How does a binder grip a surface where flexible methionines and aromatic rings lie among charged side chains? It has to cover greasy groups without stranding polar ones away from water. That is the problem posed by this site on a DUF1428 domain-containing protein from Rhodobacterales, and the binder facing it is a 126-residue nanobody.

Target sequence: MAYTDLFIAPISAAKKDDYTAFCMETQKMILGYGALACSDFWPDDVPDGKLTSLPLAVMLEDGEAVTVGLVVWPDKATRDAGWEKMMSDASNMEMPFDGKRLIFGGFTTIAETRA

Starting nanobody: QVQLVESGGGLVQAGGSLRLSCAASGRTSDIQVMGWYRQAPGKQRELVAAIDTRGTTGYGDFVKGRFTISRGNAKNTVYLQMNSLSVEDTAVYYCAASDHASWRFYYYHPSFYDYWGQGTQVTVSS

All structures and binding effects here are computed, not measured in a laboratory. Each design is compared with the reference, the best design so far, and every swap is in the binder. Numbering runs sequentially along each chain rather than by an antibody scheme.

## Design 1: S102I

Is S102I, in the CDR3 loop, a neutral change as far as binding goes?

Prediction: No, it's beneficial. The starting nanobody cannot be placed reliably on the target, whereas this design can, with I102 grazing target F104. A branched, greasy side chain may suit these surroundings or steady the loop, though so light a contact hardly explains the gain. This design becomes the reference.

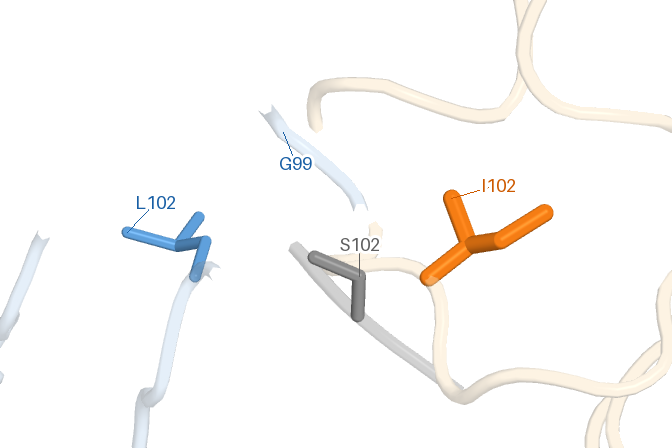
S102I near target G99 and L102, with the old side chain gray, the new one orange and target residues blue. Dashes in these pictures mark polar contacts in a single prediction; the text follows the consensus of the predictions, so the two can differ.

## Design 2: Y108S

Does binding survive the CDR3 swap Y108S intact?

Prediction: Yes, and it improves. Tyrosine rests against target M87 and S91, while serine makes no lasting contact here. Binder R104, however, now meets target E84, so shedding the ring may let the loop settle better. Y108S is carried forward.

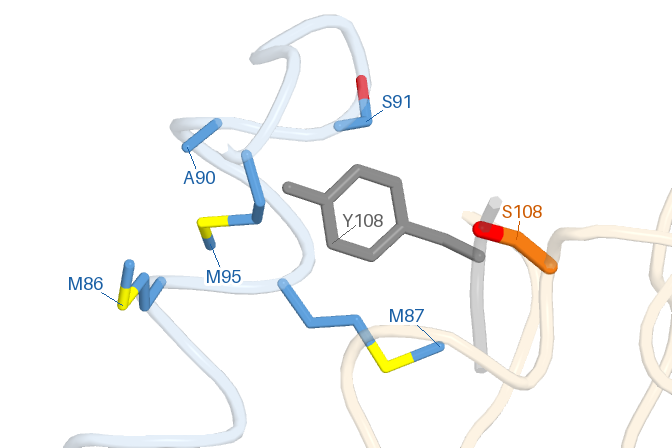
Y108S with target M86, M87, A90, S91 and M95.

## Design 3: G58A+I102V

If G58A+I102V were made, in CDR2 and CDR3 respectively, would binding suffer?

Prediction: Yes, severely. Alanine presses on target M87, which glycine only brushes, and valine lies against target L102 instead of F104. Binder A101 loses target F104, and binder F112 loses target G99. These losses may outweigh the new contacts, but neither swap can be blamed alone. The reference stands.

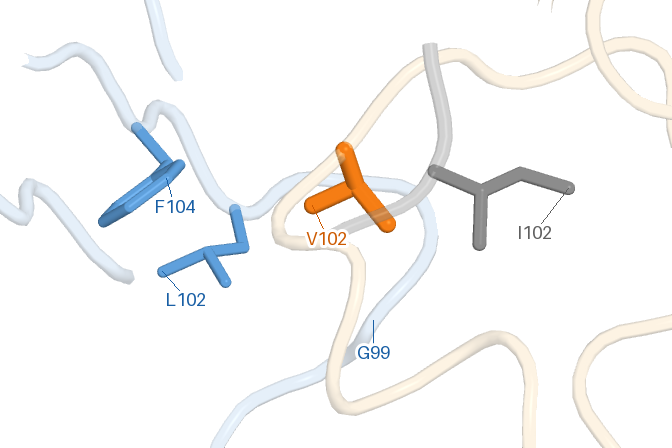
I102V with target G99, L102 and F104.

## Design 4: F105Y

Should we expect F105Y, in CDR3, to boost binding?

Prediction: No, expect little change. With its added hydroxyl, the ring moves from target A90 and M95 to W83 and E84. Binder R104 lets go of target D80 and E84, and binder W103 of target L102. The exchange appears roughly even, and the swap is not kept.

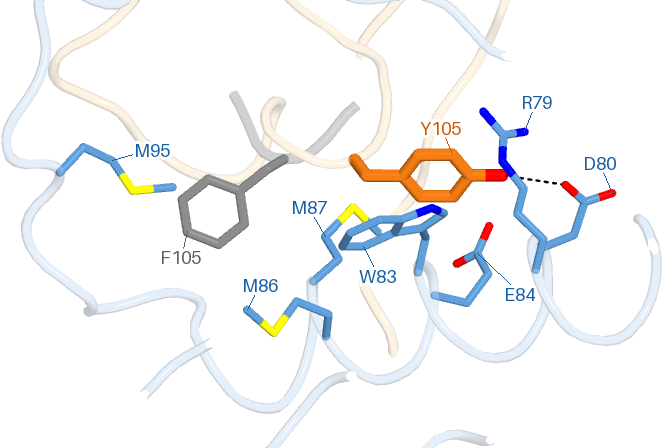
F105Y amid target residues including D80, W83, E84 and M95.

## Design 5: Y107R+F112P

What is the net effect on binding of the CDR3 pair Y107R+F112P?

Prediction: A large net loss. In the reference, Y107 skims target M87 and F112 covers target G99 and K100. The variant has no dependable placement, so its contacts cannot be read. Lost rings, an added charge or a constrained backbone could each contribute. Both swaps are dropped.

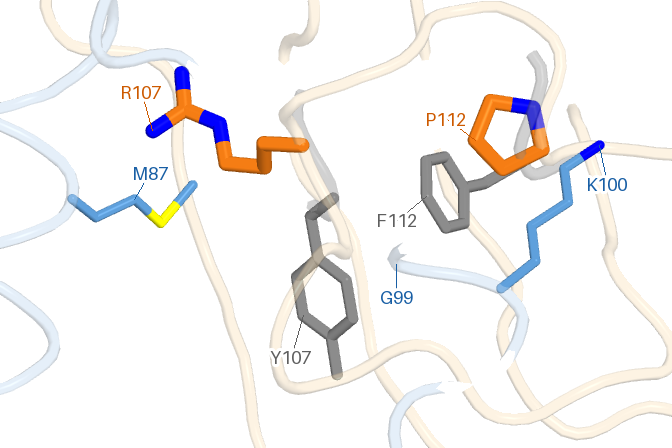
Y107R+F112P laid onto the earlier design's pose, with target M87, G99 and K100.

## Design 6: W103Y+S111G

Is W103Y+S111G, in CDR3, likely to make the binder stickier?

Prediction: No, likely less sticky. Tryptophan nestles among target F7, W83, L102 and F104. The smaller tyrosine gives up L102, although it hydrogen-bonds to target D5 and W83. Position 111 loses its backbone hydrogen bond to target K100, and binder R104 leaves target E84. New polar bonds may not repay lost greasy coverage, but the glycine could also be responsible. The reference is unchanged.

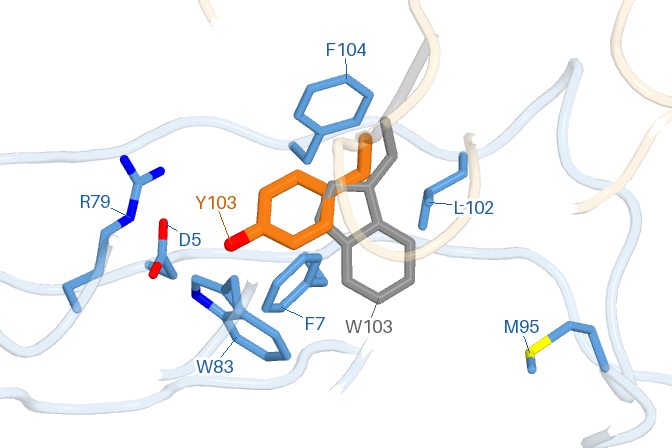
W103Y amid target residues including D5, F7, W83, L102 and F104.

## Design 7: S111Q

As far as binding goes, is S111Q neutral?

Prediction: Yes, about neutral. The backbone hydrogen bond from this CDR3 position to target K100 gives way to a glancing contact, which suggests that the bond matters little. Serine stays in the reference.

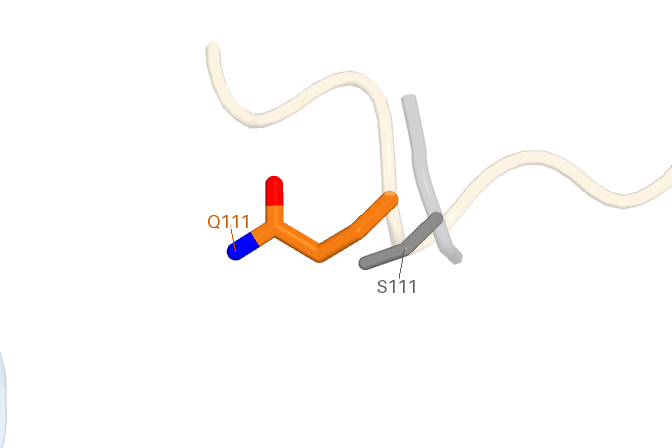
S111Q, with no target residue close enough to be drawn.

## Design 8: F105W

Does binding come through F105W intact?

Prediction: Yes, intact, with no clear gain. Phenylalanine contacts target A90 and M95. Tryptophan reaches target F22, T26, M86, A90 and M93 and hydrogen-bonds to the A90 backbone, while binder Y106 loses target F97. Touching more of the target does not automatically improve a design, and this swap is set aside.

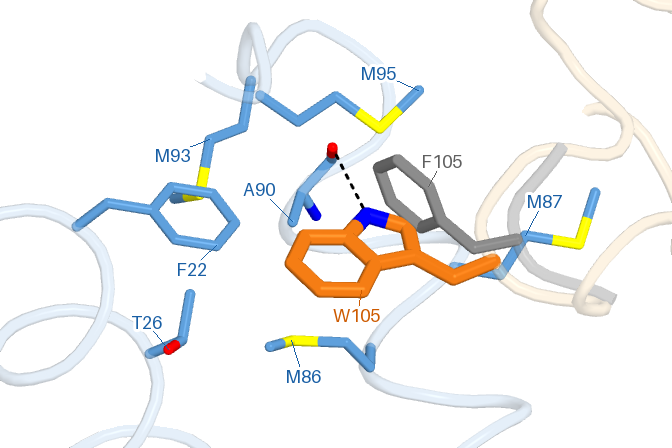
F105W amid target residues including F22, T26, M86, A90 and M93.

## Design 9: I102A+F105H

Would binding suffer with I102A+F105H?

Prediction: Yes, it would. Alanine lightly meets target G99 and F104, and histidine keeps phenylalanine's partners, target A90 and M95. Hydrogen bonds appear elsewhere, but binder A101 and F112 lose target F104 and G99 respectively, as in design 3. Both swaps reduce hydrophobic surface, a plausible cost at this site. Neither is kept.

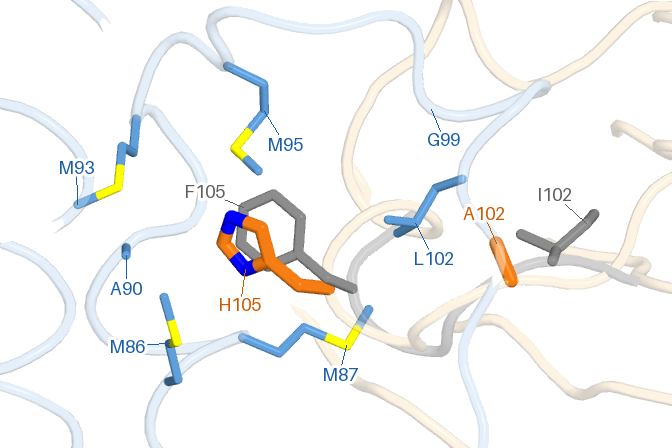
I102A+F105H amid target residues including A90, M95, G99 and L102.

## Design 10: G58W+Y106L

Should we expect a boost in binding from G58W+Y106L, spanning CDR2 and CDR3?

Prediction: No, expect a steep decline. Tryptophan finds no steady partner where glycine brushes target M87, and leucine retains target M95 and F97 but not G99. Binder R104 loses target D80 and E84 and ends up near target R79, where like charges may repel. Either swap could drive this rearrangement, and the reference holds.

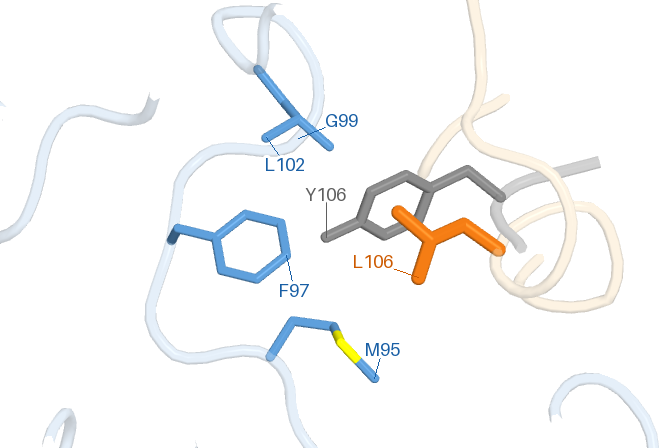
Y106L with target M95, F97, G99 and L102.

## Design 11: F105P+F112N

What is the net effect on binding when the reference takes F105P+F112N?

Prediction: A net gain. Position 105 moves from target A90 and M95 to sit against the helix residues W83 and M86. Asparagine only skims target M95 and G99, giving up phenylalanine's hold on G99 and K100. Binder W103 gains target M86, and binder H109 hydrogen-bonds to the backbone of target A90. Proline often stacks well on tryptophan and may fix a useful bend in CDR3, though this pair cannot assign credit. Both swaps enter the reference.

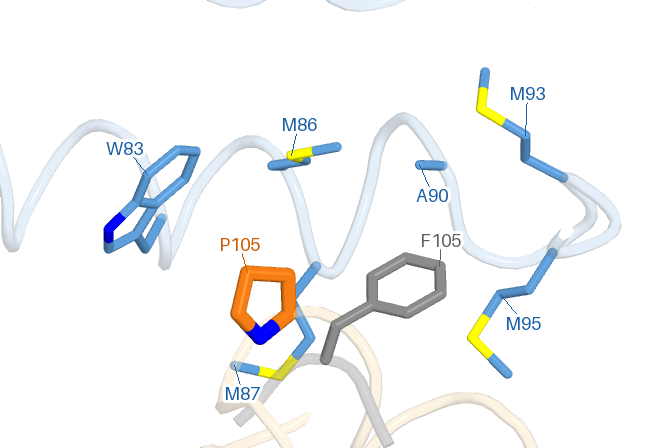
F105P amid target residues including W83, M86, A90 and M95.

## Design 12: I102M

Is I102M likely to make the nanobody stickier toward its target?

Prediction: No, likely unchanged. Methionine grazes target F104 just as isoleucine does, while binder R104 adds target W83 and binder Y106 adds target G99. Either hydrophobic side chain seems acceptable, and isoleucine stays.

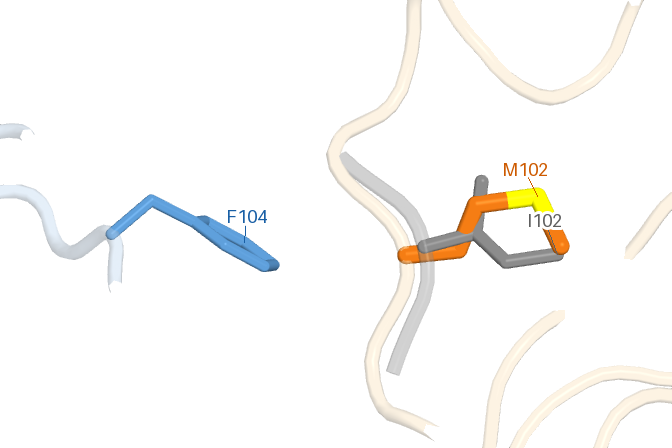
I102M with target F104.

## Design 13: H100Y+I102Q

Is the CDR3 pair H100Y+I102Q neutral for binding?

Prediction: No, it's highly detrimental. Tyrosine lies against target K100 as histidine does, while glutamine brings a polar amide to the edge of target L102 and F104. The nanobody shifts, its A101 losing target F104 and its H109 losing the bond to target A90. Polarity beside a greasy patch is one possible cause, and the larger ring another. Both swaps are discarded.

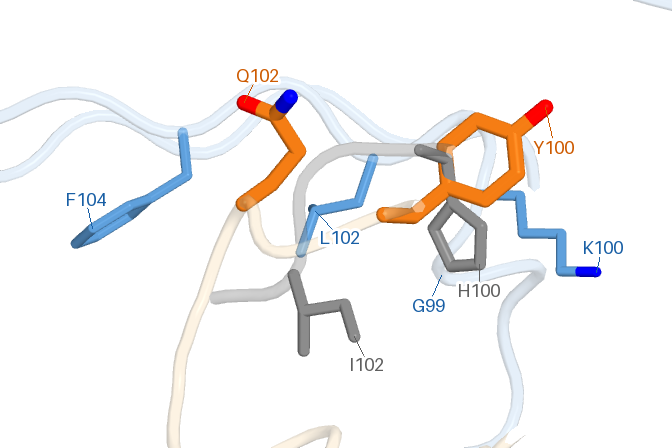
H100Y+I102Q with target G99, K100, L102 and F104.

## Design 14: Y59F

Does binding survive Y59F, in CDR2?

Prediction: Yes, essentially intact. With or without its hydroxyl, the ring makes only faint contact with target M87, so that group appears dispensable. The reference keeps tyrosine.

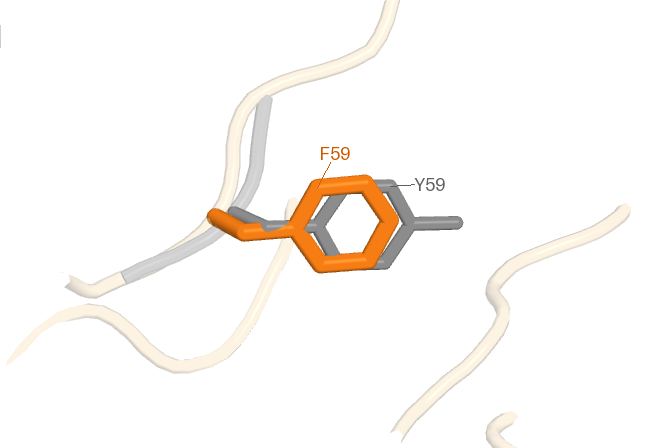
Y59F, with no target residue near enough to be drawn.

## Design 15: S111E+N112S

If S111E+N112S were made in CDR3, would binding suffer?

Prediction: No, it would actually improve. S111 has no steady partner in the current reference, whereas glutamate just reaches target M95 and K100. Serine at 112 gives up asparagine's faint contacts. Attraction between glutamate and lysine may help, but no salt bridge is modelled between them, and the contacts leave the gain largely unexplained. Both swaps are carried forward.

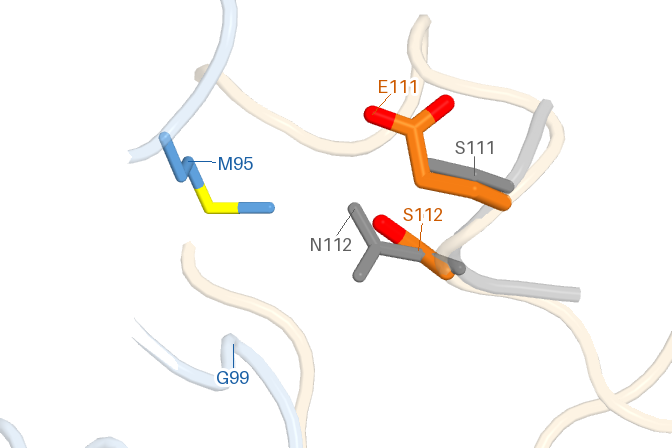
S111E+N112S with target M95 and G99.

## Design 16: P105L

Should we expect P105L to strengthen binding?

Prediction: No, expect a decline. Leucine keeps target M86 but trades W83 for M87. Binder W103 loses target M86, and binder S108 and H109 lose their hydrogen bonds to the target backbone at M87 and A90. This lone swap supports the idea that proline positions its neighbours, and P105 stays.

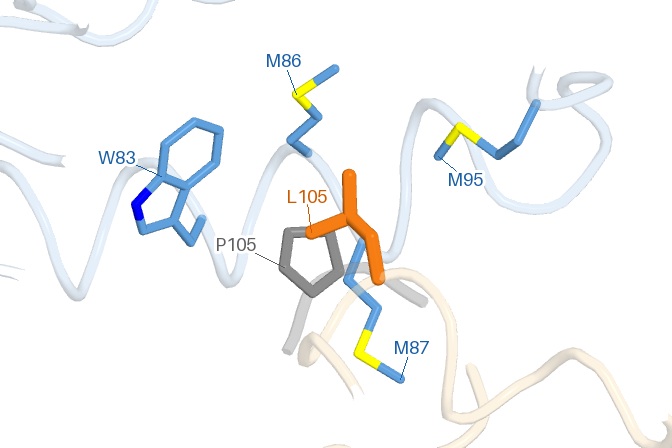
P105L with target W83, M86, M87 and M95.

## Design 17: I102L+P105F

On balance, what does I102L+P105F do to binding?

Prediction: It brings a net loss. Leucine brushes target G99 and F104, and phenylalanine adds target M87 and M95 to proline's partners. Yet hydrogen bonds disappear between binder D61 and target S88, and between binder R104 and the backbone of target D80. Removing proline may again alter the loop, although leucine could contribute. The reference remains.

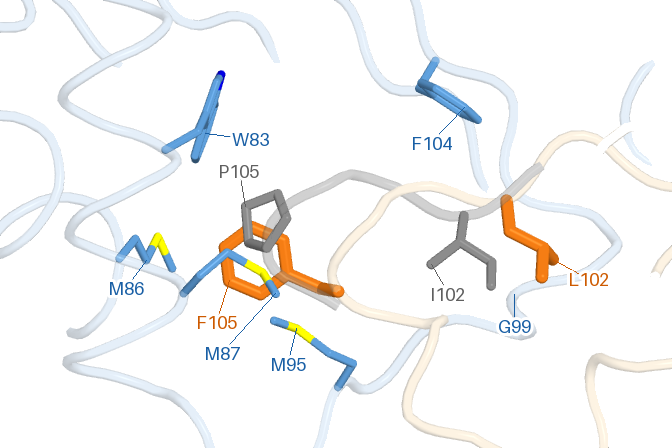
I102L+P105F with target W83, M86, M87, M95, G99 and F104.

## Design 18: I102Y+P105L

Is the binder likely to be stickier with I102Y+P105L?

Prediction: No, likely far less sticky. Tyrosine turns from target F104 toward G99 and K100, and leucine again leaves target W83. Binder A101, W103 and R104 lose target F104, M86 and E84 respectively. The decline exceeds that of P105L alone, suggesting that a bulky ring at 102 adds its own cost in this setting. Neither swap is kept.

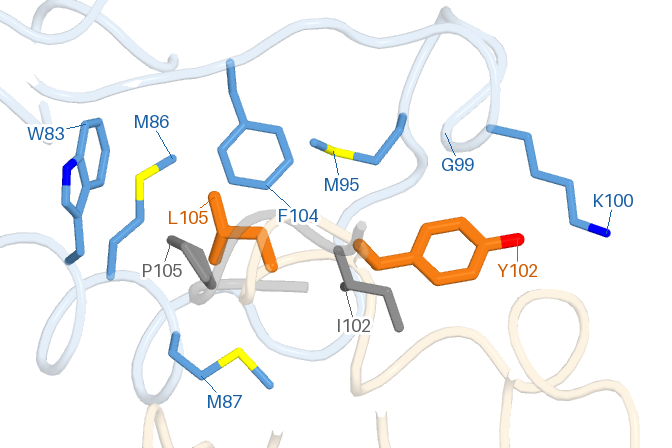
I102Y+P105L amid target residues including W83, M86, M87, G99, K100 and F104.

## What this target wants

The best design overall is design 15, which carries S102I+F105P+Y108S+S111E+F112S relative to the start. It is predicted to bind far better than the starting nanobody, and its interface is modelled with confidence.

Final sequence: QVQLVESGGGLVQAGGSLRLSCAASGRTSDIQVMGWYRQAPGKQRELVAAIDTRGTTGYGDFVKGRFTISRGNAKNTVYLQMNSLSVEDTAVYYCAASDHAIWRPYYSHPESYDYWGQGTQVTVSS

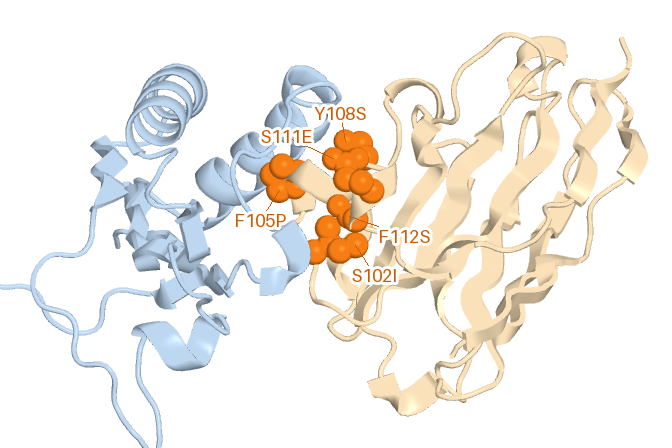
The whole final complex, with the target pale blue, the binder pale orange and side chains that differ from the start as orange spheres.

The predictions favor an interface carried by CDR3 around a hydrophobic centre. Tryptophan at binder 103 lies among target F7, W83, M86, L102 and F104, and the small binder A101 sits against target F104. Proline at 105 meets target W83 and M86 and does better than leucine. At binder 102, isoleucine and methionine serve about equally.

Around that centre, binder Y106 covers target M95, and binder R104 lies along target E84 and M87. Polar binder residues supply hydrogen bonds to the target backbone: R104 to D80, S108 to M87, and H109 to A90 and S91. The binder's framework D61 bonds to target S88, while target K100 rests against binder H100 and forms a salt bridge with binder D114. Most of these roles are read from the model and not tested by single swaps. The predictions also favor serine over tyrosine at binder 108, and glutamate with serine at 111 and 112, judged as a pair.

They argue against serine at binder 102 and, less certainly because the swaps come in pairs, against other small, polar or aromatic residues there, or replacing W103. Above all, they favor a loop that keeps its hydrophobic centre and surrounding hydrogen bonds together, and disfavor added bulk that gains contacts at its neighbours' expense.